Client: What surface of the target does this antibody Fv cover?

Consultant: A largely helical patch of Thioredoxin domain-containing protein 17, where exposed prolines lie among charged side chains.

Client: Here are the starting sequences.

Target: MRLQELLSEIDRNAGKNIFIYFTGSKDKDGKSWCPDCNVADPVITDCATKLPEDSVLIRCEVGDRPTWKDPNNEYRKHDKLRLTCVPTLIKWGTQQRLNDVQCGKRDLVEMLLES

Antibody: VH: EVQLVESGGGLVQPGGSLRLSCAASGFIFGKFDMNWVRQAPGKGLEWVGEIESPFNGGTTHYAESVKGRFTISRDDSKNSLYLQMNSLKTEDTAVYYCARLSHDFGDPPDPEENEHPWGQGTTVTVSS VL: DIVMTQTPLSLSVTPGQPASISCKSSQSLLSSNGKQMLNWVLQKPGQSPQRLIYEALFRASGVPDRFSGSGSGTDFTLKISRVEAEDVGVYYCMQDFNDPTFGQGTKLEIK

This is the structural model for those sequences.
Amino acid sequence: MRLQELLSEIDRNAGKNIFIYFTGSKDKDGKSWCPDCNVADPVITDCATKLPEDSVLIRCEVGDRPTWKDPNNEYRKHDKLRLTCVPTLIKWGTQQRLNDVQCGKRDLVEMLLES
Amino acid sequence: EVQLVESGGGLVQPGGSLRLSCAASGFIFGKFDMNWVRQAPGKGLEWVGEIESPFNGGTTHYAESVKGRFTISRDDSKNSLYLQMNSLKTEDTAVYYCARLSHDFGDPPDPEENEHPWGQGTTVTVSS
Amino acid sequence: DIVMTQTPLSLSVTPGQPASISCKSSQSLLSSNGKQMLNWVLQKPGQSPQRLIYEALFRASGVPDRFSGSGSGTDFTLKISRVEAEDVGVYYCMQDFNDPTFGQGTKLEIK
């Protein structure tokens, strides 16, 4: 997903509680180059099915490993994102986020999504 | 001047352990992923593993041939990279290089920092 | 793991003559940001490796323009337009699309 596509998706959901899950892209076998993303993806997917109607989770794939490791990566550079790891889970419009290890922990994910 | 200097190589018996060090200077060490690469006598280069910068997640990755036996760590306050080698085999006999194989992952990153420096290597001999 | 296969494994060249080294990868090295994640590395006798070419096409700083890289996807070539005595060593292709892997190396010697 490109940054402009993400920003458009955020605009379409104005007025909701918006959560953004940044993760590495998957290959044809459904595996990501990012080990922490493979751990977190099923946890995030399951928790997202339980969101209230006034909340939305936007899944944002940051690309393959070379795209993520590019110093000009748009998700590393954007003032409101400034990602340092994948996966990352953000409550948009706040300073609340989970880092790569935290995204694999159901209790922490549920806590952020209920905030 | 960017420099990487390996140390800690030596002669060890099979099943033994050895710890290698790599001292870095001339760049902000904590901004970069760091790698170990080895070269067996008369053979080609073989990637051993990587430890990520804290700015890139800080995780480790290993070649299958060393997984479970080798551990990479870093101390960014000392600009130092480490390789703990356990359960050594004769096949682990090699010159071990530390290498910077990535761009700067600092905040903000410097896109002009694209050099891949290698150290001079340290020799590990695993023999009875 | 991405397997890198180099040919030839050994090359003997008269000074001033061209040389060409081929590298094939077991999968495409083209990233979604349009970069070919292939490097060429030279190890001169008694020295540490040094990068010659990055992203398949671009010379690293200080590398003479007689070195050029080409190719895309799975097929890559390093060319030296006029071999000089200082070019002796072992040439490796290396992919950094995923965890790095190296070709077997090509030993370049002077006749």

Consultant: H: and L: mark the antibody's heavy and light chains; target residues have no prefix. Numbering runs sequentially along each chain. All structures and effects here come from computation, with nothing measured experimentally.

Client: With that design as the baseline, how does H:p.Pro54Glu/H:p.Phe105Trp/L:p.Asn98Asp fare?

Consultant: H:Pro54 has no stable contact, H:Phe105 rests against Lys69 and Arg76, and L:Asn98's backbone hydrogen-bonds to Arg65. The candidate ranks lower. No reliable pose emerges, so the cause is unclear.

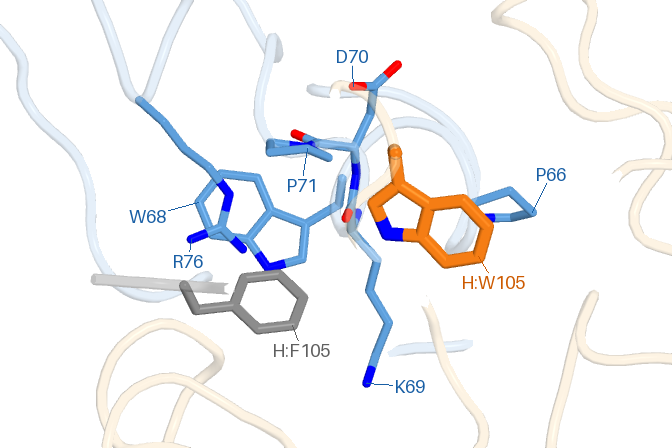
H:p.Phe105Trp overlaid on the baseline pose near Lys69 and Arg76, with the old side chain gray, the new orange and target residues blue. These views use one predicted model apiece and draw its polar contacts as dashes; the text goes by what most predictions agree on, which may be fewer bonds.

Client: And H:p.Pro111Asn/L:p.Ser31Asn/L:p.Phe97Leu?

Consultant: H:Pro111 lacks a steady partner; L:Ser31 touches Pro66, and L:Phe97 covers Asp64 and Pro66. Predicted binding is greatly reduced. The pose is uncertain, but packing around Pro66 may suffer.

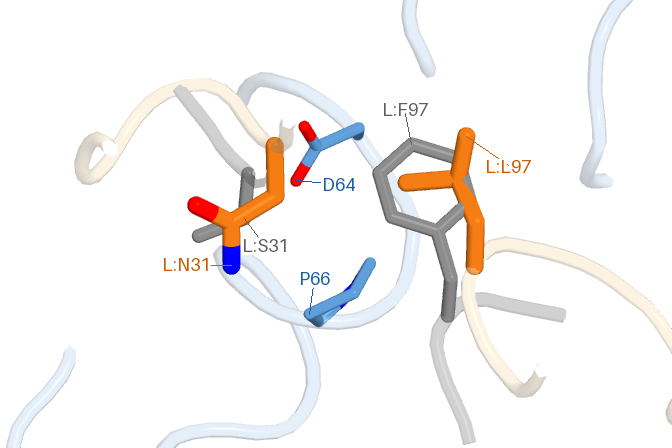
L:p.Ser31Asn/L:p.Phe97Leu beside Asp64 and Pro66.

Client: What about H:p.His103Tyr/H:p.Phe105Trp?

Consultant: H:His103 lies against Pro71, and H:Phe105 against Lys69 and Arg76. Predicted binding is essentially unchanged. Tyrosine keeps Pro71, tryptophan adds Asp70 and Pro71, and H:Glu52 gains a salt bridge to Lys69. Extra contacts evidently need not help.

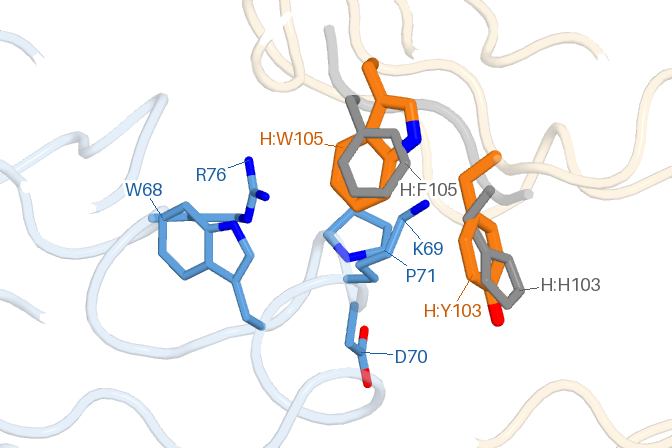
H:p.His103Tyr/H:p.Phe105Trp near Lys69, Pro71 and Arg76.

Client: And H:p.Phe105Trp/L:p.Asn98Asp?

Consultant: These replace the ring on Lys69 and Arg76 and the residue bonded to Arg65. The predicted effect is negative, with no dependable pose. Since tryptophan is tolerated in the previous candidate, aspartate is the likelier cause.

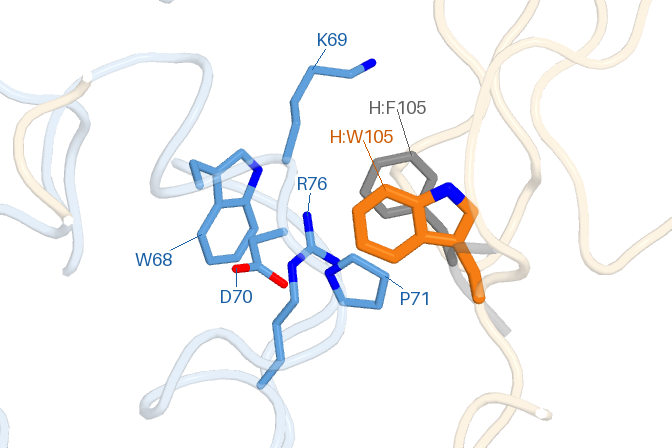
H:p.Phe105Trp among Lys69, Pro71 and Arg76.

Client: How about H:p.Glu50Phe/L:p.Ser31Lys/L:p.Asn98Trp?

Consultant: H:Glu50 forms salt bridges with Arg65 and Lys69, L:Ser31 meets Pro66, and L:Asn98 bonds to Arg65. This is a far poorer predicted binder. Its placement is unresolved; lost charge pairing and added bulk are both plausible causes.

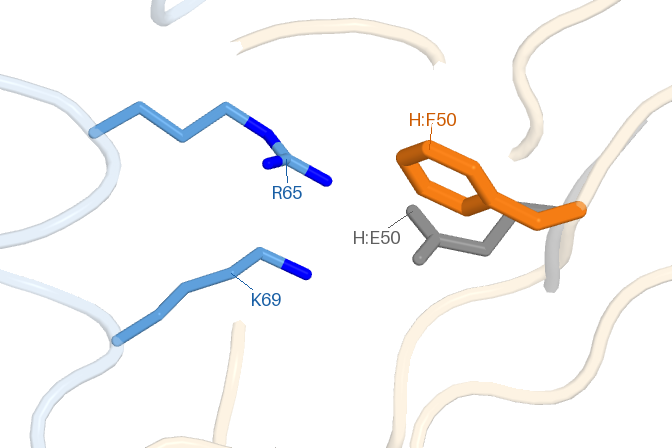
H:p.Glu50Phe overlaid on the baseline pose beside Arg65 and Lys69.

Client: What follows from H:p.Thr59Arg/H:p.Pro111His/L:p.Ser31Tyr?

Consultant: H:Thr59 grazes Asp36 and Asp100, H:Pro111 has no regular contact, and L:Ser31 sits against Pro66. The candidate ranks much lower, without a trustworthy pose. Enlarging L:Ser31 is a recurring suspect.

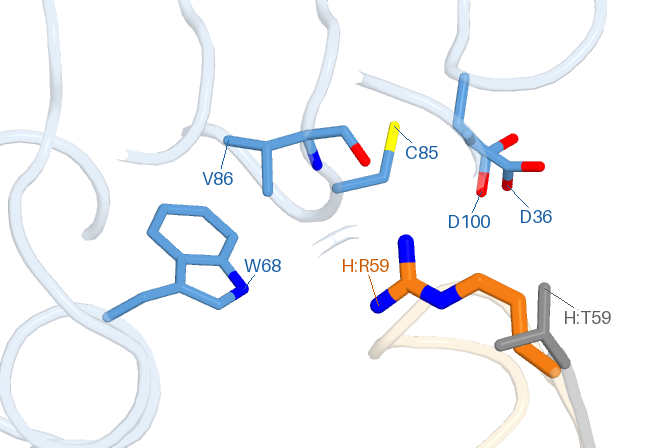
H:p.Thr59Arg overlaid on the baseline pose near Asp36 and Asp100.

Client: And H:p.Phe55Leu/H:p.Asn56Glu/L:p.Phe97Tyr?

Consultant: H:Phe55 brushes Arg76 and Thr84, H:Asn56 hydrogen-bonds to Trp68 and Arg76, and L:Phe97 covers Asp64 and Pro66. The predicted effect is about neutral. H:Glu56 pairs with Lys69 and Arg76, H:Glu52 with Lys69, and L:Tyr97 hydrogen-bonds to Asp64. However, H:Glu50 loses Lys69 and L:Asn98 its bond to Arg65, perhaps cancelling the gains.

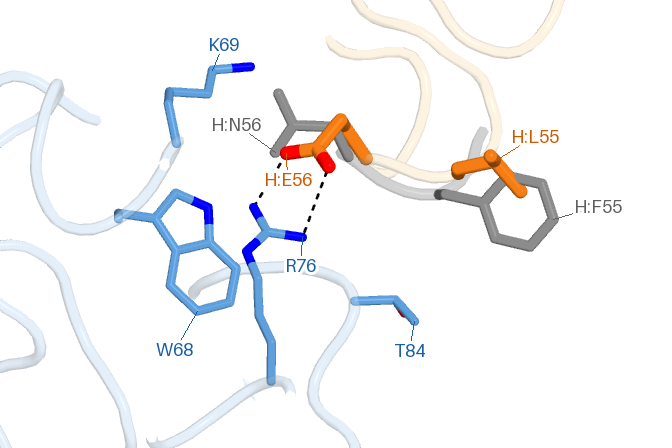
H:p.Phe55Leu/H:p.Asn56Glu near Lys69, Arg76 and Thr84.

Client: What of H:p.Asp104Ser/H:p.Pro109Ala/L:p.Ser31Arg?

Consultant: H:Asp104 skims Pro71, H:Pro109 rests on it, and L:Ser31 touches Pro66. This candidate is predicted to bind far more weakly. Its pose is unreliable, but another large drop with a bigger replacement for L:Ser31 suggests limited room there.

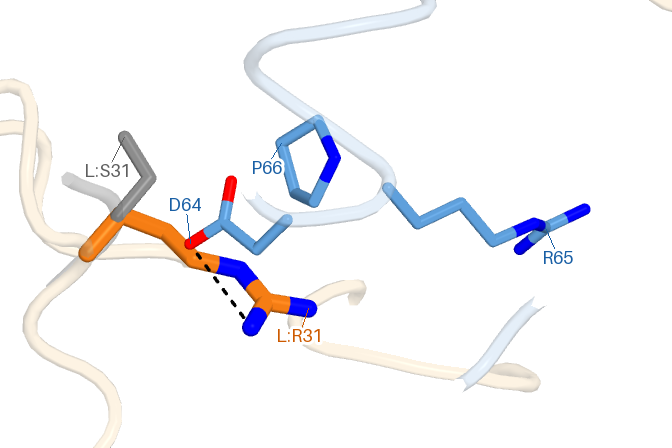
L:p.Ser31Arg beside Asp64, Arg65 and Pro66.

Client: And H:p.Phe55Leu/L:p.Ser32Asn?

Consultant: H:Phe55 grazes Arg76 and Thr84; L:Ser32 hydrogen-bonds to Thr67 and, through its backbone, Asp64. Predicted binding is improved, making this the baseline. Leucine stays peripheral, while asparagine keeps the backbone bond and packs against Asp64. L:Ser31 gains hydrogen bonds to Asp64 and Thr67, although H:Asn56 loses Trp68 and L:Asn33 its packing on Thr67. A better-seated light-chain loop may be responsible, but neither substitution is isolated.

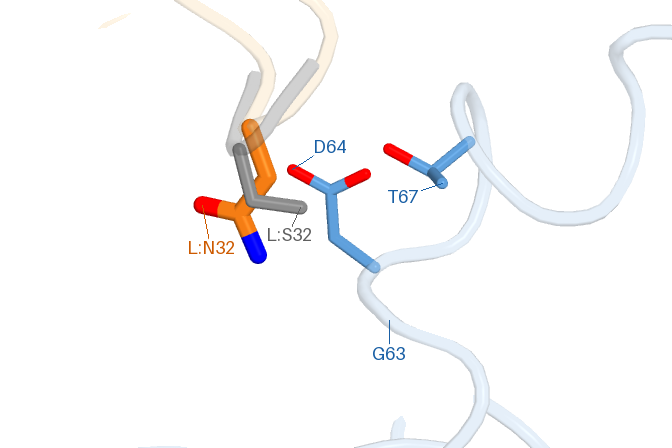
L:p.Ser32Asn beside Gly63, Asp64 and Thr67.

Client: How does H:p.Asn56Glu/H:p.Phe105Trp/L:p.Ser31Ala compare?

Consultant: Here H:Asn56 bonds to Arg76, H:Phe105 contacts Lys69, Pro71 and Arg76, and L:Ser31 engages Asp64, Pro66 and Thr67. The candidate ranks higher and becomes the baseline. Glutamate forms salt bridges with Lys69 and Arg76, tryptophan adds Asp70, and alanine keeps only Pro66, while L:Asn32 gains bonds to Asp64 and Thr67. Together these seem to outweigh lost links from H:Glu50 to Lys69, H:Gly57 to Thr84 and L:Asp96 to Arg65.

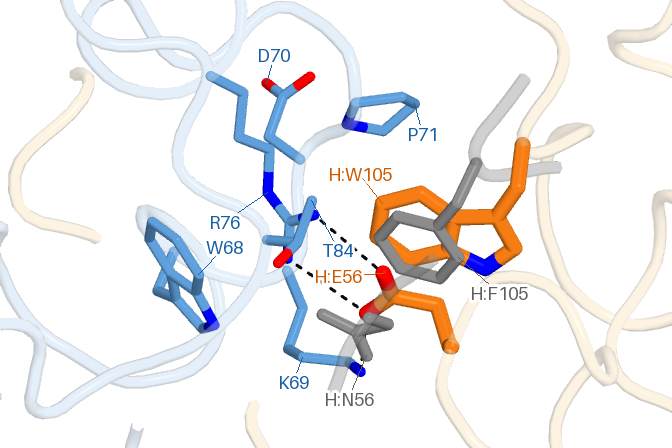
H:p.Asn56Glu/H:p.Phe105Trp near Lys69, Asp70, Pro71 and Arg76.

Client: What about H:p.Ser53Val/H:p.His103Tyr/H:p.Glu112Asp?

Consultant: Of these, only H:His103 consistently touches the target, at Pro71. The predicted effect is negative. Tyrosine retains Pro71 and the others remain unengaged, so contacts do not explain it.

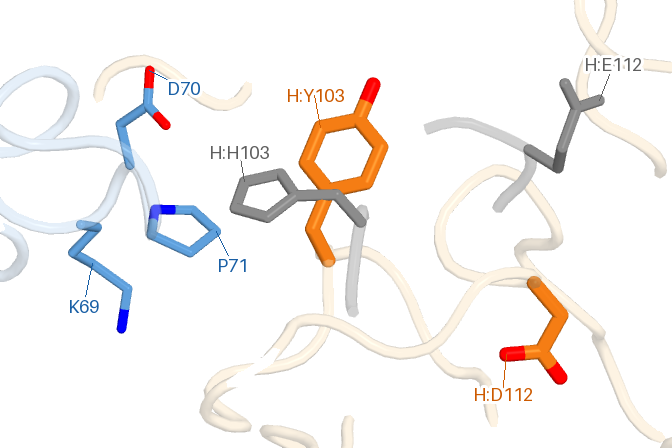
H:p.His103Tyr/H:p.Glu112Asp with Lys69, Asp70 and Pro71.

Client: And H:p.His103Tyr/H:p.Pro109Asp?

Consultant: Both original residues lean on Pro71. Predicted binding is reduced. Tyrosine holds that contact but aspartate does not; H:Asp107 also loses its salt bridge to Arg82, and H:Trp105 its contact with Asp70. The rigid proline probably helps shape this loop.

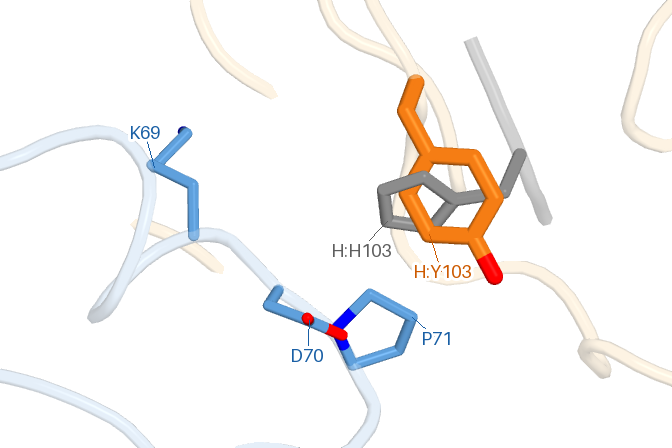
H:p.His103Tyr near Lys69, Asp70 and Pro71.

Client: How about H:p.His103Tyr/L:p.Phe97Tyr?

Consultant: H:His103 meets Pro71; L:Phe97 meets Asp64 and Pro66. The candidate ranks about level, so the baseline stays. L:Tyr97 adds a hydrogen bond to Asp64, possibly offset by H:Tyr103 only grazing Pro71.

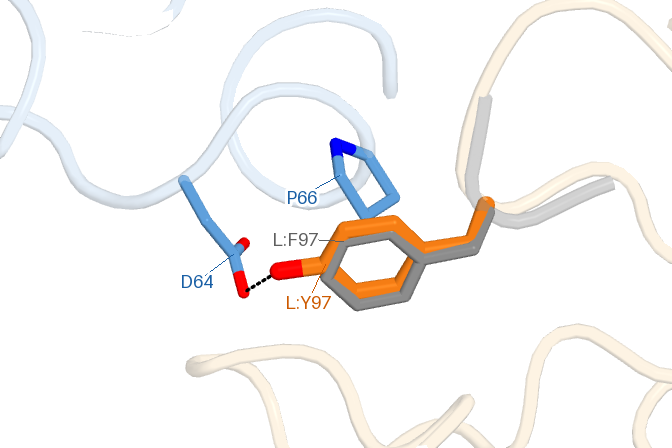
L:p.Phe97Tyr beside Asp64 and Pro66.

Client: And H:p.Asp104Asn/L:p.Asn32Met/L:p.Phe97Val?

Consultant: H:Asp104 brushes Pro71, L:Asn32 bonds to Asp64 and Thr67, and L:Phe97 covers Asp64 and Pro66. This is a poorer predicted binder. Methionine reaches Ser25 and Gly63 but forfeits the side-chain hydrogen bonds, while valine scarcely reaches Arg65 and Pro66. Either loss could matter, despite a new salt bridge from H:Glu52 to Arg65.

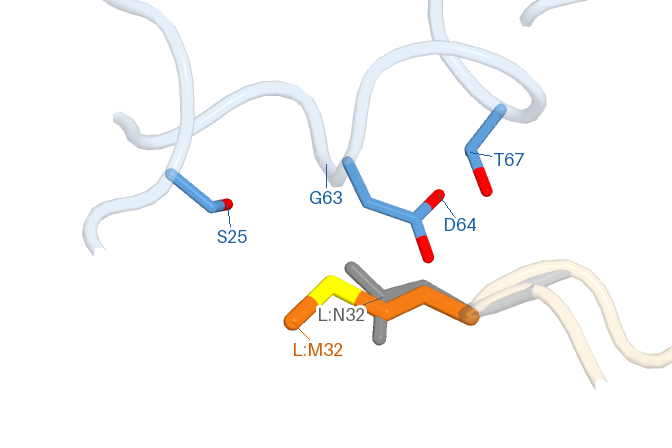
L:p.Asn32Met among Ser25, Gly63, Asp64 and Thr67.

Client: What of L:p.Leu30Arg/L:p.Lys35Glu/L:p.Asn98Tyr?

Consultant: L:Leu30 skims Asp64, L:Lys35 forms a salt bridge with Asp70, and L:Asn98 grazes Arg65. The predicted effect is strongly negative. Arginine and tyrosine make only glancing contacts, while glutamate puts a negative charge beside Asp70, which also loses its hydrogen bond to L:Asn33. Repulsion is the likely problem.

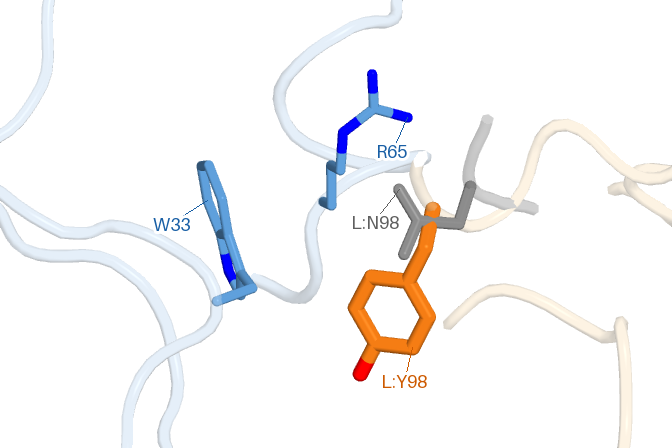
L:p.Asn98Tyr near Trp33 and Arg65.

Client: And H:p.His103Tyr/H:p.Asp104Gly/L:p.Phe97Tyr?

Consultant: H:His103 rests on Pro71, H:Asp104 brushes it, and L:Phe97 covers Asp64 and Pro66. This candidate is predicted to bind more tightly and becomes the baseline. Both tyrosines preserve the packing, and L:Tyr97 hydrogen-bonds to Asp64. The tyrosine pair alone is neutral, so glycine makes the difference in this setting. It hardly contacts Pro71; perhaps its backbone freedom lets the loop settle.

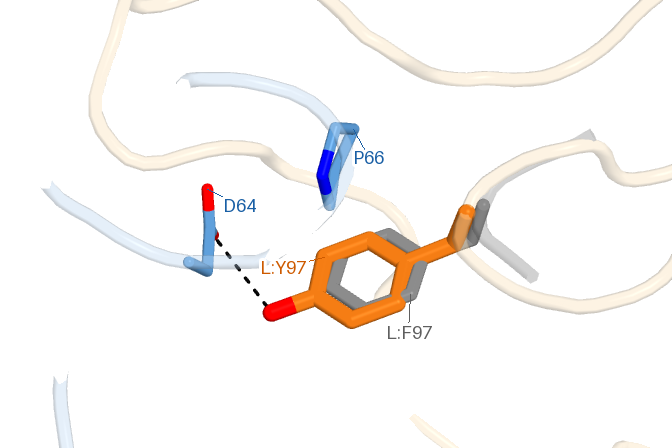
L:p.Phe97Tyr with Asp64 and Pro66.

Client: Which design is best overall?

Consultant: That one, a far better predicted binder than the start. It carries H:p.Phe55Leu/H:p.Asn56Glu/H:p.His103Tyr/H:p.Asp104Gly/H:p.Phe105Trp and L:p.Ser31Ala/L:p.Ser32Asn/L:p.Phe97Tyr.

Its sequence: VH: EVQLVESGGGLVQPGGSLRLSCAASGFIFGKFDMNWVRQAPGKGLEWVGEIESPLEGGTTHYAESVKGRFTISRDDSKNSLYLQMNSLKTEDTAVYYCARLSYGWGDPPDPEENEHPWGQGTTVTVSS VL: DIVMTQTPLSLSVTPGQPASISCKSSQSLLANNGKQMLNWVLQKPGQSPQRLIYEALFRASGVPDRFSGSGSGTDFTLKISRVEAEDVGVYYCMQDYNDPTFGQGTKLEIK

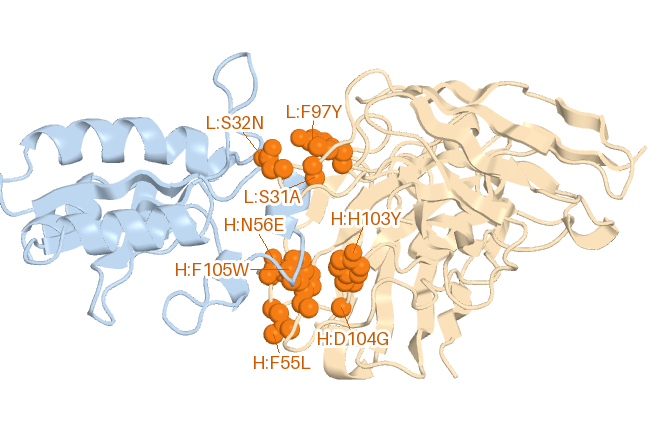
The whole final complex, with the target pale blue, the binder pale orange and side chains that differ from the start as orange spheres.

Client: So what does this target want from a binder?

Consultant: The predictions favor covering its exposed prolines, mostly with rings and nonpolar side chains: H:Tyr103, H:Trp105 and H:Pro109 on Pro71, with flexible H:Gly104 alongside, and L:Tyr97, L:Met37 and small L:Ala31 on Pro66. Around these they favor opposite charges: H:Glu52 with Lys69, H:Glu56 with Arg76, H:Asp107 with Arg82 and L:Lys35 with Asp70. Polar L:Asn32 and L:Asn33 supply hydrogen bonds along Asp64, Thr67 and Asp70.

Because substitutions come in groups, the warnings are inferences. The predictions argue against enlarging L:31, removing the ring at L:97, replacing H:Pro109, or placing an acid at L:35 or L:98.